# Side-chain swaps in an antibody Fv modelled against a Pseudomonas DnaB-like domain

The target was a DNA helicase DnaB-like N-terminal domain-containing protein from Pseudomonas: MSLLDLVPPHSIEVEQGVIGGLLLDNSAWDLVADMLSAGDFFRRDHRMIYQAIEKLAARGSPIDVVTVFECLDEPDEAGGVG

The starting Fv, with heavy (HC) and light (LC) chains each numbered sequentially, served as the first template: VH: QVQLQESGPGLVKPSETLSLTCTVSGGSISNPDSYWGWIRQPPGKGLEWIGSIDDLSFTYYNPSLKSRVTISVDTSKNQFSLKMNSMTAADTAVYYCARLDEIDVDGGPSIGNIAFVYWGQGTLVTVSS VL: QSALTQPPSVSGAPGQRVAISCTGSSALIGDDSPVHWYQQLPRTAPKLLIYGNSNRPSGVPDRFSGSQSGTSASLVITGLQPEDEADYFCQSFDYSLRSVVFGTGTKVTVL

Folding the sequences together gives this model.
Amino acid sequence: MSLLDLVPPHSIEVEQGVIGGLLLDNSAWDLVADMLSAGDFFRRDHRMIYQAIEKLAARGSPIDVVTVFECLDEPDEAGGVG
Amino acid sequence: QVQLQESGPGLVKPSETLSLTCTVSGGSISNPDSYWGWIRQPPGKGLEWIGSIDDLSFTYYNPSLKSRVTISVDTSKNQFSLKMNSMTAADTAVYYCARLDEIDVDGGPSIGNIAFVYWGQGTLVTVSS
Amino acid sequence: QSALTQPPSVSGAPGQRVAISCTGSSALIGDDSPVHWYQQLPRTAPKLLIYGNSNRPSGVPDRFSGSQSGTSASLVITGLQPEDEADYFCQSFDYSLRSVVFGTGTKVTVL
């Protein structure tokens, strides 16, 4: 089952699958970015993670658990706190 | 404790746009983990959620109203606003602003768990020619 | 279409127990869809009374309790007092519509 079969998310479990898929295959970002915004996620932590993924993609940075976690801790954007 | 106060016109003509503002005091509108929302109650009837905006600036609207509703935030004034186009007599109601929280019941905060934790006093909006 | 149904009214004498049901589809009430309750005293704004099916915010007396089972939720008031005379609304979230839904409301009358 491809990542695109799960977009837009319709359950909490599907949200986890979408985020997991992006972490495993960063090239899927180019396909998903036009279909989803962070506000489409039911869970708040998933919305924050998706925003971090957006930032990393815009920078051309790798997207993985470590880089996402570091991005969420960044203090130099408005409201950033670790 | 957070307090909310609605302001705006009490009378709107049919087909015109309603514009309401909610002023937040006793807390910052930019608080993490919080939403700000609008609810209405036609006289003698039940409550209807209009929409909300979260601390990440995502907006959420009642699907039946989405085409004519806009909610926005002005952080410099600690205010959020409702704009509702094409008003009709059916839109006559008391309009409340509120602070909403995503309640953490299992696995963390979720939009499916939203509760309305603080309410403004409400303002009556009558739509009449 | 999406509805949380409550009885229009219930009544009880001071000191008695009243219960208010809130029923809906599995999209509205279930394991992932907690129910919240609000009290609306005459000519005032609603106030959060119970959240997450059964939790009381600070300041709400323990004579108010909530529960959920299947596609139904219940608010119980024990030791009914005159100041409990109000409208009571349940509320949840409809995942299929991505919308907040309030119940039809119940007027509690203290005899």
């Amino acid at each position: 089952m491809s990542l695109l079969d799960l977009v837009p998310p319709h359950s909490i479990e599907v949200e986890q699958g979408v985020i997991g898929g992006l972490l495993l295959d960063n090239s899927a970002w180019d396909l998903v970015a036009d279909m989803l915004s962070a506000g489409d996620f039911f869970r708040r932590d998933h919305r924050m993670i998706y925003q971090a993924i957006e930032k990393l993609a815009a920078r051309g940075s790798p997207i993985d658990v470590v880089t996402v976690f570091e991005c969420l801790d960044e203090p130099d954007e408005a409201g950033g706190v670790g | 404790q957070v307090q909310l106060q609605e302001s705006g016109p009490g009378l709107v003509k049919p087909s015109e746009t309603l514009s309401l503002t909610c002023t937040v005091s006793g807390g910052s509108i930019s608080n993490p983990d919080s939403y700000w929302g609008w609810i209405r109650q036609p006289p003698g009837k039940g409550l209807e959620w209009i929409g909300s905006i979260d601390d990440l600036s995502f907006t959420y609207y009642n699907p039946s109203l989405k085409s004519r509703v806009t909610i926005s935030v002005d952080t410099s004034k600690n205010q959020f606003s409702l704009k509702m186009n094409s008003m009709t007599a059916a839109d006559t109601a008391v309009y409340y602003c509120a602070r909403l929280d995503e309640i953490d019941v299992d696995g963390g905060p979720s939009i499916g768990n939203i509760a309305f934790v603080y309410w403004g006093q409400g303002t009556l909006v009558t739509v009449s020619s | 279409q999406s509805a949380l149904t409550q009885p229009p009214s219930v009544s009880g004498a001071p000191g008695q127990r009243v219960a208010i049901s809130c029923t809906g589809s599995s999209a509205l009430i279930g394991d992932d869809s907690p129910v919240h309750w609000y009290q609306q005293l005459p000519r005032t704004a609603p106030k959060l009374l119970i959240y997450g099916n059964s939790n009381r915010p600070s300041g709400v007396p323990d004579r108010f309790s909530g529960s959920q089972s299947g596609t139904s939720a219940s608010l119980v008031i024990t030791g009914l007092q005159p100041e409990d005379e109000a409208d009571y609304f349940c509320q949840s979230f409809d995942y299929s519509l991505r919308s907040v839904v309030f119940g039809t409301g119940t007027k509690v009358t203290v005899l």

All structures and binding outcomes described here were computed, not measured.

## Trial 1: HC P109Y

HC Pro109, in CDR-H3, formed a backbone-to-backbone hydrogen bond with target Arg44. With tyrosine there, the Fv was likely a poorer binder than the template. No reliable complex emerged. In this setting, proline's rigid ring may have helped shape the loop.

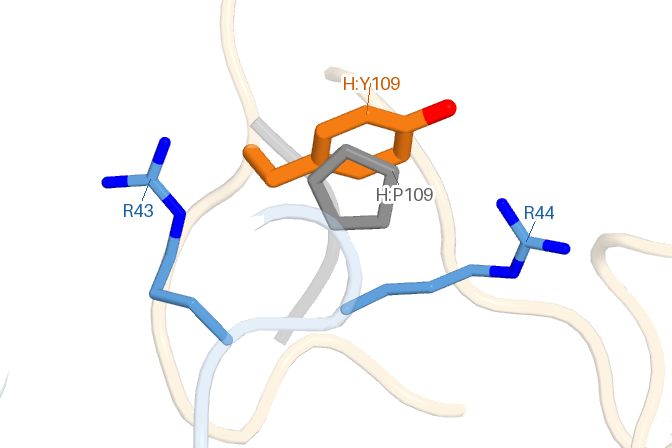
HC P109Y overlaid on the template's pose near target Arg43 and Arg44, with the old side chain gray, the new one orange and target residues blue. The close-ups each come from a single predicted structure, whose polar contacts are dashed; only those that persist from model to model count as bonds in the text.

## Trial 2: HC D33Y

HC Asp33, in CDR-H1, lay against target Arg44 and formed a salt bridge with it. The swap did essentially nothing to predicted binding. Tyrosine gave up the charge pairing but kept the contact, plausibly because an aromatic ring also suits arginine.

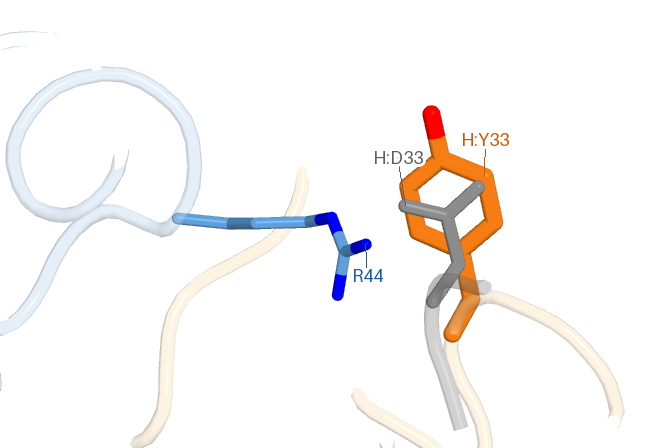
HC D33Y beside target Arg44.

## Trial 3: HC S110V

HC Ser110, in CDR-H3, hydrogen-bonded to the backbone of target Phe42 and touched Arg43. Under S110V, predicted binding was worse. The variant could not be placed reliably, perhaps because valine lacks the hydroxyl for that bond.

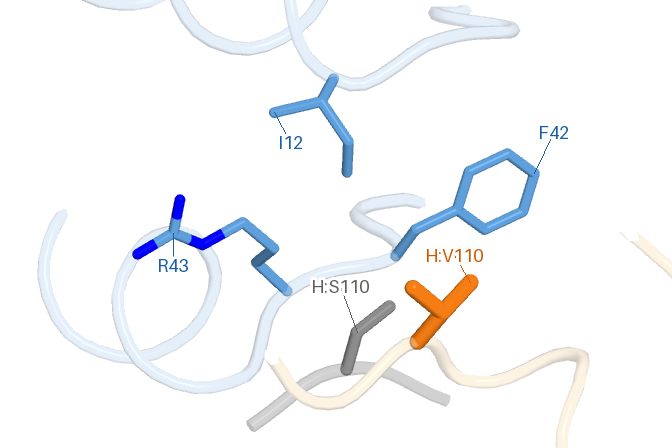
HC S110V near target Ile12, Phe42 and Arg43.

## Trial 4: HC D33N+F58I+I111L

HC Asp33 paired with target Arg44, and HC Phe58, in CDR-H2, covered target Ala38, Gly39 and Gln51. HC Ile111, in CDR-H3, met target Phe42 through packing and a backbone hydrogen bond. The variant was likely on par with the template.

HC Asn33 hydrogen-bonded to Arg44, HC Ile58 traded Gln51 for target Arg47, and HC Leu111 kept its hold on Phe42 while reaching Arg47. HC Leu56 gained contacts with target Met48 and Gln51. Each swap broadly preserved polar or hydrophobic character, which may explain the tolerance.

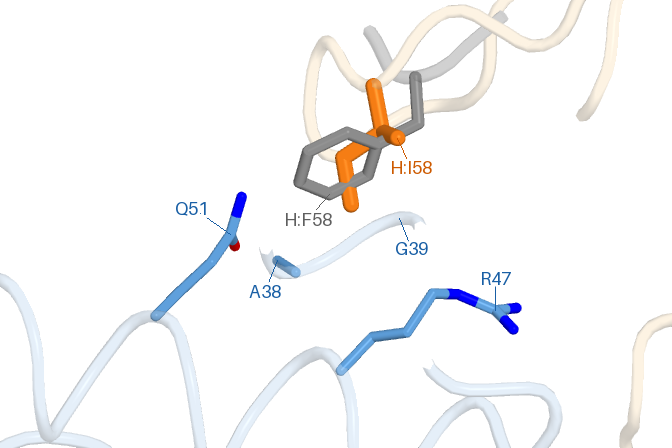
HC F58I among target Ala38, Gly39, Arg47 and Gln51.

## Trial 5: HC Y60V+E102W + LC R98I

Target Arg47 had a hydrogen bond with HC Tyr60 (CDR-H2) and a salt bridge with HC Glu102 (CDR-H3). LC Arg98 (CDR-L3) rested on target Asp40 and Phe42 and bonded to the Asp40 backbone. Together, the swaps reduced predicted binding, leaving no dependable pose. Replacing so much polar chemistry with hydrophobic groups was a plausible cause, though no single swap could be blamed.

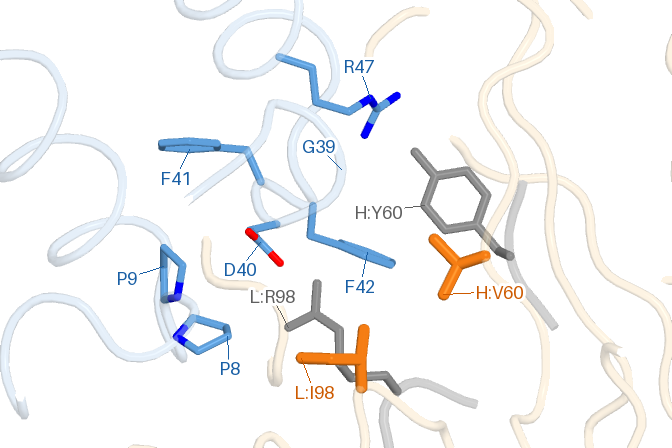
LC R98I and HC Y60V near target Asp40, Phe42 and Arg47.

## Trial 6: HC I111Q + LC R98T

HC Ile111 and LC Arg98 both lay against target Phe42 and bonded to the target backbone. With these swaps, predicted binding was worse, and the chains found no convincing arrangement. Polar glutamine and short threonine may have covered the phenyl ring poorly.

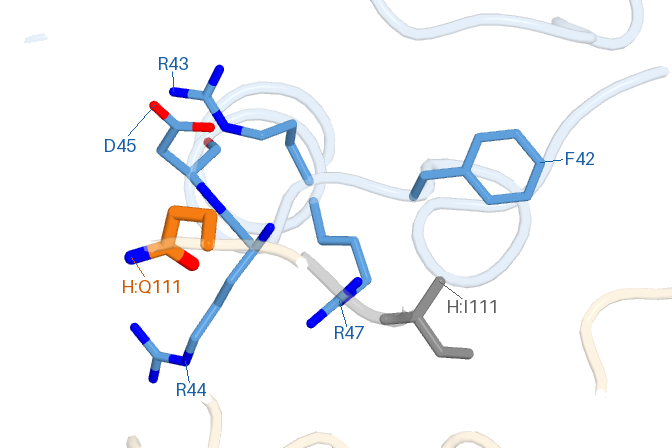
HC I111Q overlaid on the template's pose near target Phe42, Arg43 and Arg47.

## Trial 7: HC Y60R+P109I + LC Y95R

HC Tyr60 bonded to target Arg47, HC Pro109 to the target Arg44 backbone, and LC Tyr95, in CDR-L3, touched target Phe42. This variant was likely a poorer binder than the template, with no trustworthy pose. HC Arg60 may have repelled Arg47, or the loop may have missed its proline; the effects were not separated.

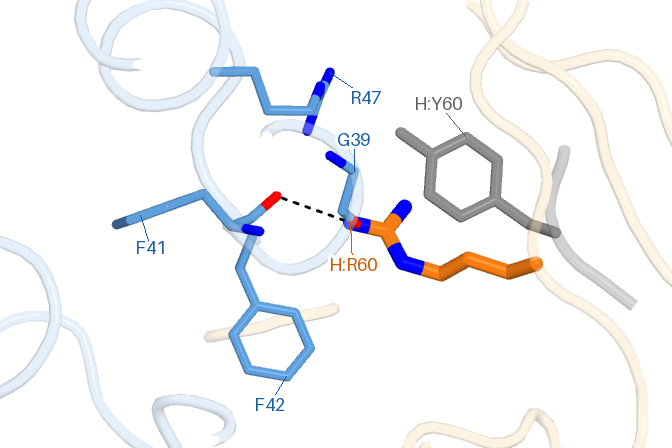
HC Y60R near target Gly39, Phe41, Phe42 and Arg47.

## Trial 8: HC Y60L+G108V + LC R98K

HC Tyr60 bonded to target Arg47, HC Gly108 in CDR-H3 grazed target Arg43, and LC Arg98 engaged target Asp40 and Phe42. The combination lowered predicted binding and gave no credible complex. Leucine lacks tyrosine's hydroxyl, and lysine keeps arginine's charge without its flat, hydrogen-bonding guanidinium group. Either loss could have mattered.

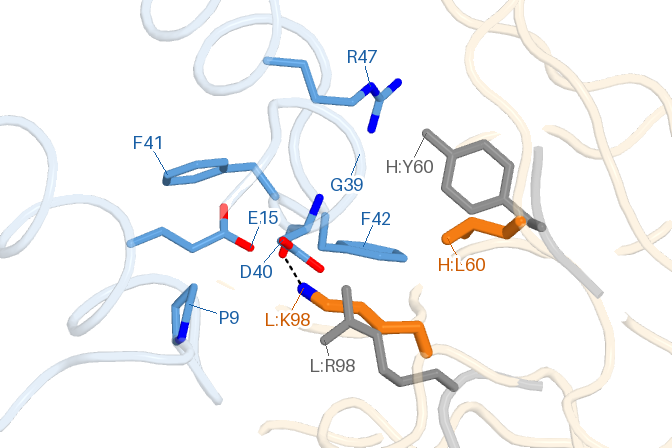
LC R98K and HC Y60L near target Asp40, Phe42 and Arg47.

## Trial 9: HC G108I

HC Gly108 made only glancing contact with target Arg43. Under G108I, predicted binding was essentially unaffected. Isoleucine settled against Arg43, but the HC Gly107 backbone bond to that residue and the HC Asp54 salt bridge to target Arg47 disappeared. Gain and losses may have cancelled.

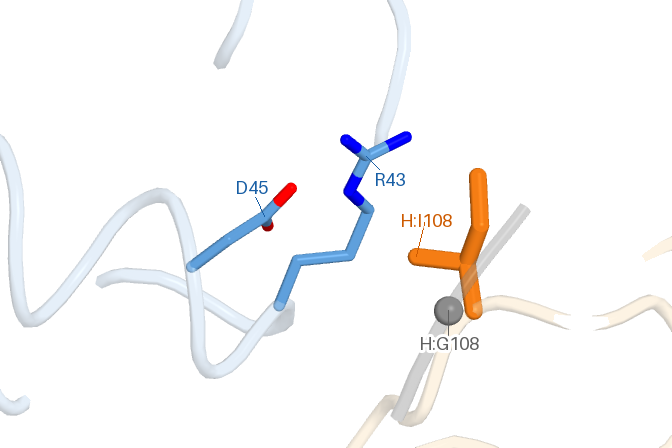
HC G108I near target Arg43 and Asp45.

## Trial 10: HC E102P

HC Glu102 formed a salt bridge with target Arg47. The proline variant was likely on par with the template. Proline made no lasting target contact, so this bridge seemed dispensable, perhaps because Arg47 had other partners, including HC Asp54.

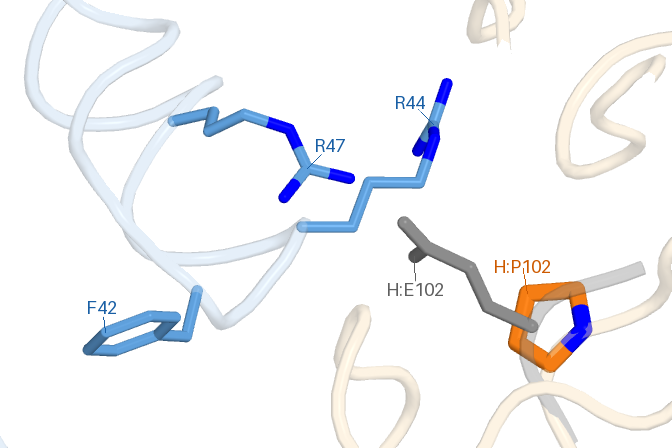
HC E102P near target Phe42, Arg44 and Arg47.

## Trial 11: HC D55Y

HC Asp55, in CDR-H2, formed a salt bridge with target Arg44. The swap made little difference to predicted binding. Tyrosine did not engage the target steadily, and the HC Asp54 bridge to target Arg47 and HC Phe58 contact with target Gln51 were lost. However, HC Glu102 now paired with Arg44 and HC Pro109 leaned on it, possibly compensating.

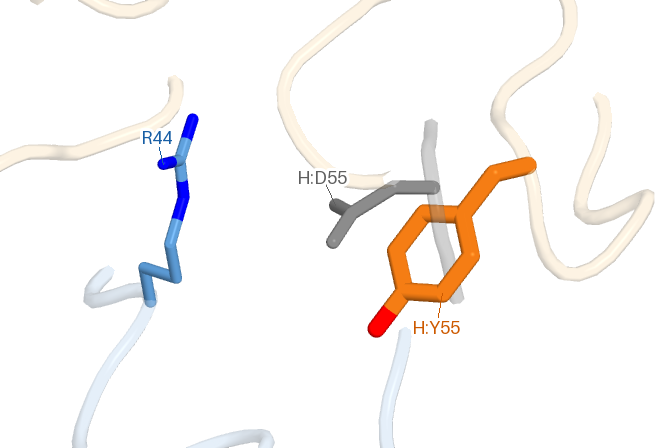
HC D55Y beside target Arg44.

## Trial 12: HC D33N+S57G

HC Asp33 paired with target Arg44, whereas HC Ser57, in CDR-H2, had no stable target contact. With both swapped, predicted binding was about the same. HC Asn33 touched and hydrogen-bonded to Arg44, and HC Gly57 stayed unengaged. Position 33 again appeared not to need a charge.

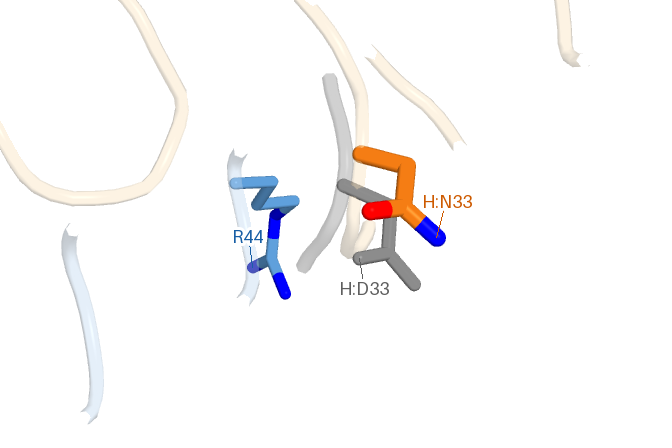
HC D33N beside target Arg44.

## Trial 13: HC Y35N+P109Y+G112L

HC Tyr35, in CDR-H1, hydrogen-bonded to target Arg47, and HC Pro109 to the target Arg44 backbone. HC Gly112, in CDR-H3, had no persistent target contact. The variant was likely a better binder than the template and replaced it.

HC Leu112 reached target Ile12 and Phe42, and HC Tyr109 kept the backbone bond. HC Asn35 made no steady contact, while HC Asp33 packing against Arg44 and the HC Gly107 bond to target Arg43 were lost. The new hydrophobic contact was an attractive explanation, but was not isolated. Since P109Y alone had lowered predicted binding, its effect apparently depended on the accompanying swaps.

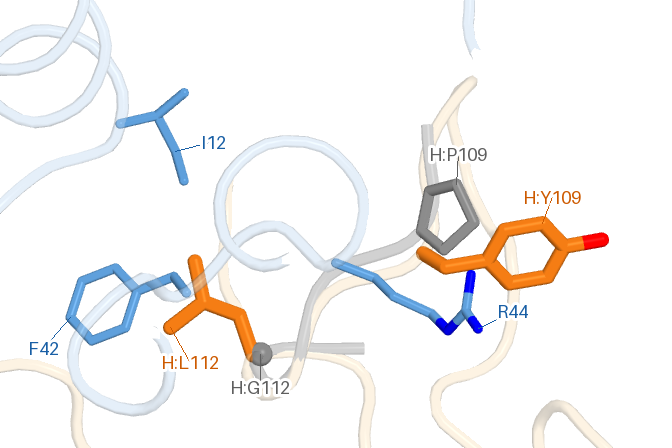
HC P109Y and G112L near target Ile12, Phe42 and Arg44.

## Trial 14: HC E102W+G108E+L112I

In the new template, HC Glu102 paired with target Arg47, HC Gly108 brushed target Arg43, and HC Leu112 touched target Ile12 and Phe42. These swaps sharply reduced predicted binding, and no reliable pose remained. Because position 102 had earlier tolerated losing its charge, tryptophan's bulk or the other CDR-H3 changes seemed likelier causes.

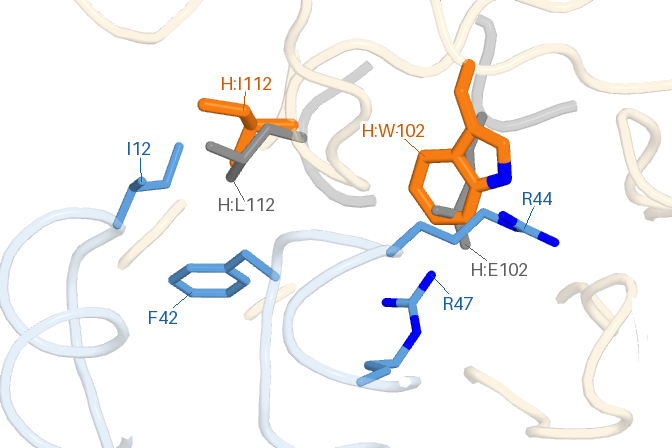
HC E102W and L112I near target Ile12, Phe42, Arg44 and Arg47.

## Trial 15: HC D33Y + LC Y95R

HC Asp33 still formed a salt bridge with target Arg44, and LC Tyr95 lay against target Phe42. Under this pair, predicted binding was better, and the variant became the template.

HC Tyr33 rested on Arg44 and LC Arg95 on Phe42. Each put an aromatic ring beside an arginine, which could allow cation–π attraction. Neither swap earned individual credit: on the starting Fv, D33Y had been neutral and Y95R had belonged to a poorer combination.

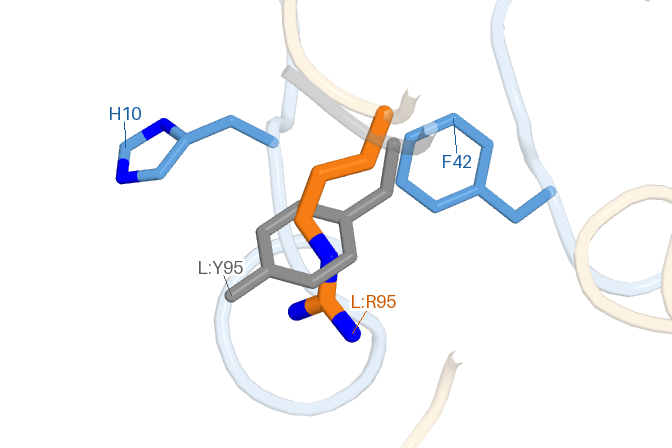
LC Y95R near target His10 and Phe42.

## Trial 16: HC L56P+Y109W

HC Leu56, in CDR-H2, touched target Arg44 and Met48, while HC Tyr109 bonded to the Arg44 backbone. The variant was likely a poorer binder than the template.

HC Trp109 kept the bond and lay against Arg44, but HC Pro56 only skimmed target Gln51. The HC Asp55 bridge to Arg44 and HC Leu112 contact with target Ile12 also vanished. Proline may have distorted CDR-H2, or tryptophan may have crowded its neighbors.

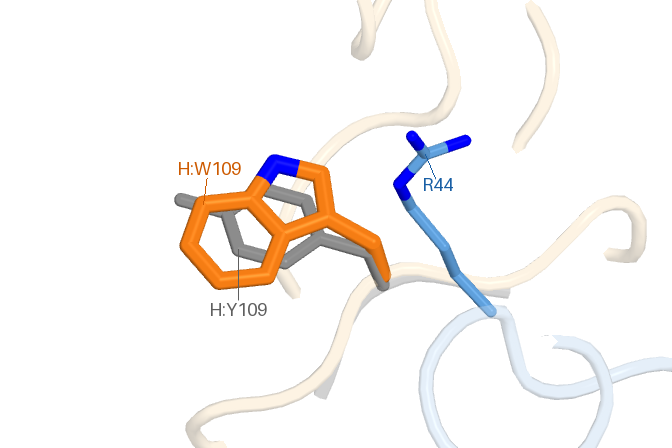
HC Y109W beside target Arg44.

## Trial 17: HC G108I

HC Gly108 still scarcely reached target Arg43. On this template, the swap improved predicted binding and was carried forward. Isoleucine nestled against Arg43, probably along its nonpolar stem, and LC Arg98 gained packing against target Asp40. Unlike in trial 9, no contacts were lost. The HC Gly107 bond had already gone, so the added bulk may have cost less.

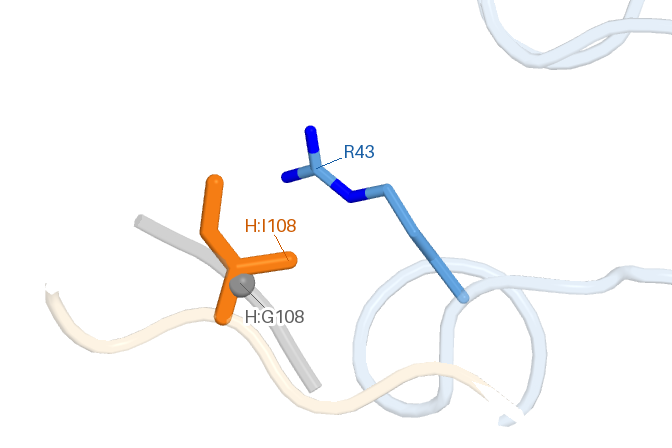
HC G108I beside target Arg43.

## Trial 18: HC L112Q

HC Leu112 lay against target Phe42. Under L112Q, predicted binding was worse, so leucine stayed. Glutamine still touched Phe42, and the contacts alone did not explain the drop. A polar amide was presumably a poorer match for the nonpolar ring.

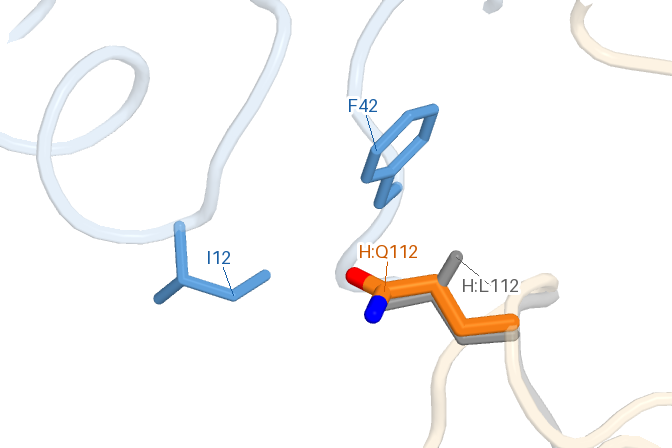
HC L112Q near target Ile12 and Phe42.

## What this target wants from a binder

The best design, from trial 17, carried HC D33Y+Y35N+G108I+P109Y+G112L + LC Y95R: VH: QVQLQESGPGLVKPSETLSLTCTVSGGSISNPYSNWGWIRQPPGKGLEWIGSIDDLSFTYYNPSLKSRVTISVDTSKNQFSLKMNSMTAADTAVYYCARLDEIDVDGIYSILNIAFVYWGQGTLVTVSS VL: QSALTQPPSVSGAPGQRVAISCTGSSALIGDDSPVHWYQQLPRTAPKLLIYGNSNRPSGVPDRFSGSQSGTSASLVITGLQPEDEADYFCQSFDRSLRSVVFGTGTKVTVL

It was predicted to bind far better than the starting Fv, although its modelled interface was only moderately certain.

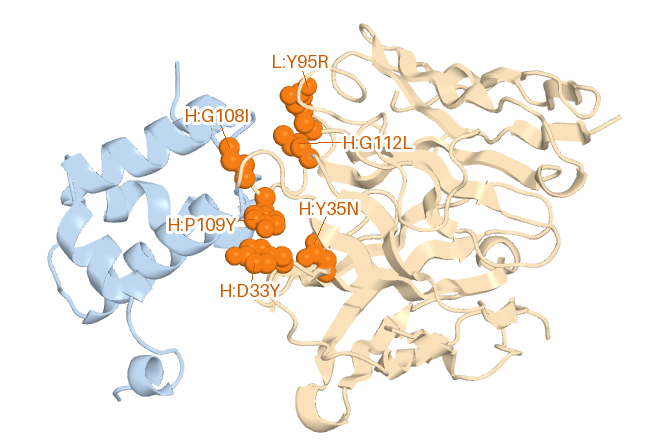
The final complex, with the target pale blue, the binder pale orange and side chains that differ from the start shown as orange spheres.

The predictions favored enclosing target Phe42 with hydrophobic side chains at HC 111 and 112, flanked by arginines at LC 95 and 98. LC Arg98 also bonded to the backbone of target Pro9 and Asp40. CDR-H3 followed the target's Phe42–Arg44 stretch, with backbone bonds from HC 109 and 111 and a hydrogen bond from the small, polar HC Ser110.

The target's arginines accepted both charge and packing. HC Asp54 and Glu102 paired with Arg47, and HC Asp55 with Arg44, although the acids at HC 55 and 102 were individually replaceable in the starting Fv. The best design also set HC Tyr33 and Tyr109 against Arg44 and HC Ile108 against Arg43. Hydrophobic HC Leu56 and Phe58 covered the helical surface at target Ala38, Gly39, Met48 and Gln51.

The predictions argued against valine at HC 110 and glutamine at HC 112. Replacing HC Tyr60 or LC Arg98, or introducing HC Trp102, Gln111, Pro56 or Trp109, always accompanied poorer predicted binding, but only in combinations, so those warnings were less certain. Context mattered too: HC P109Y and G108I both belonged to the best design, yet neither had improved predicted binding alone on the starting Fv.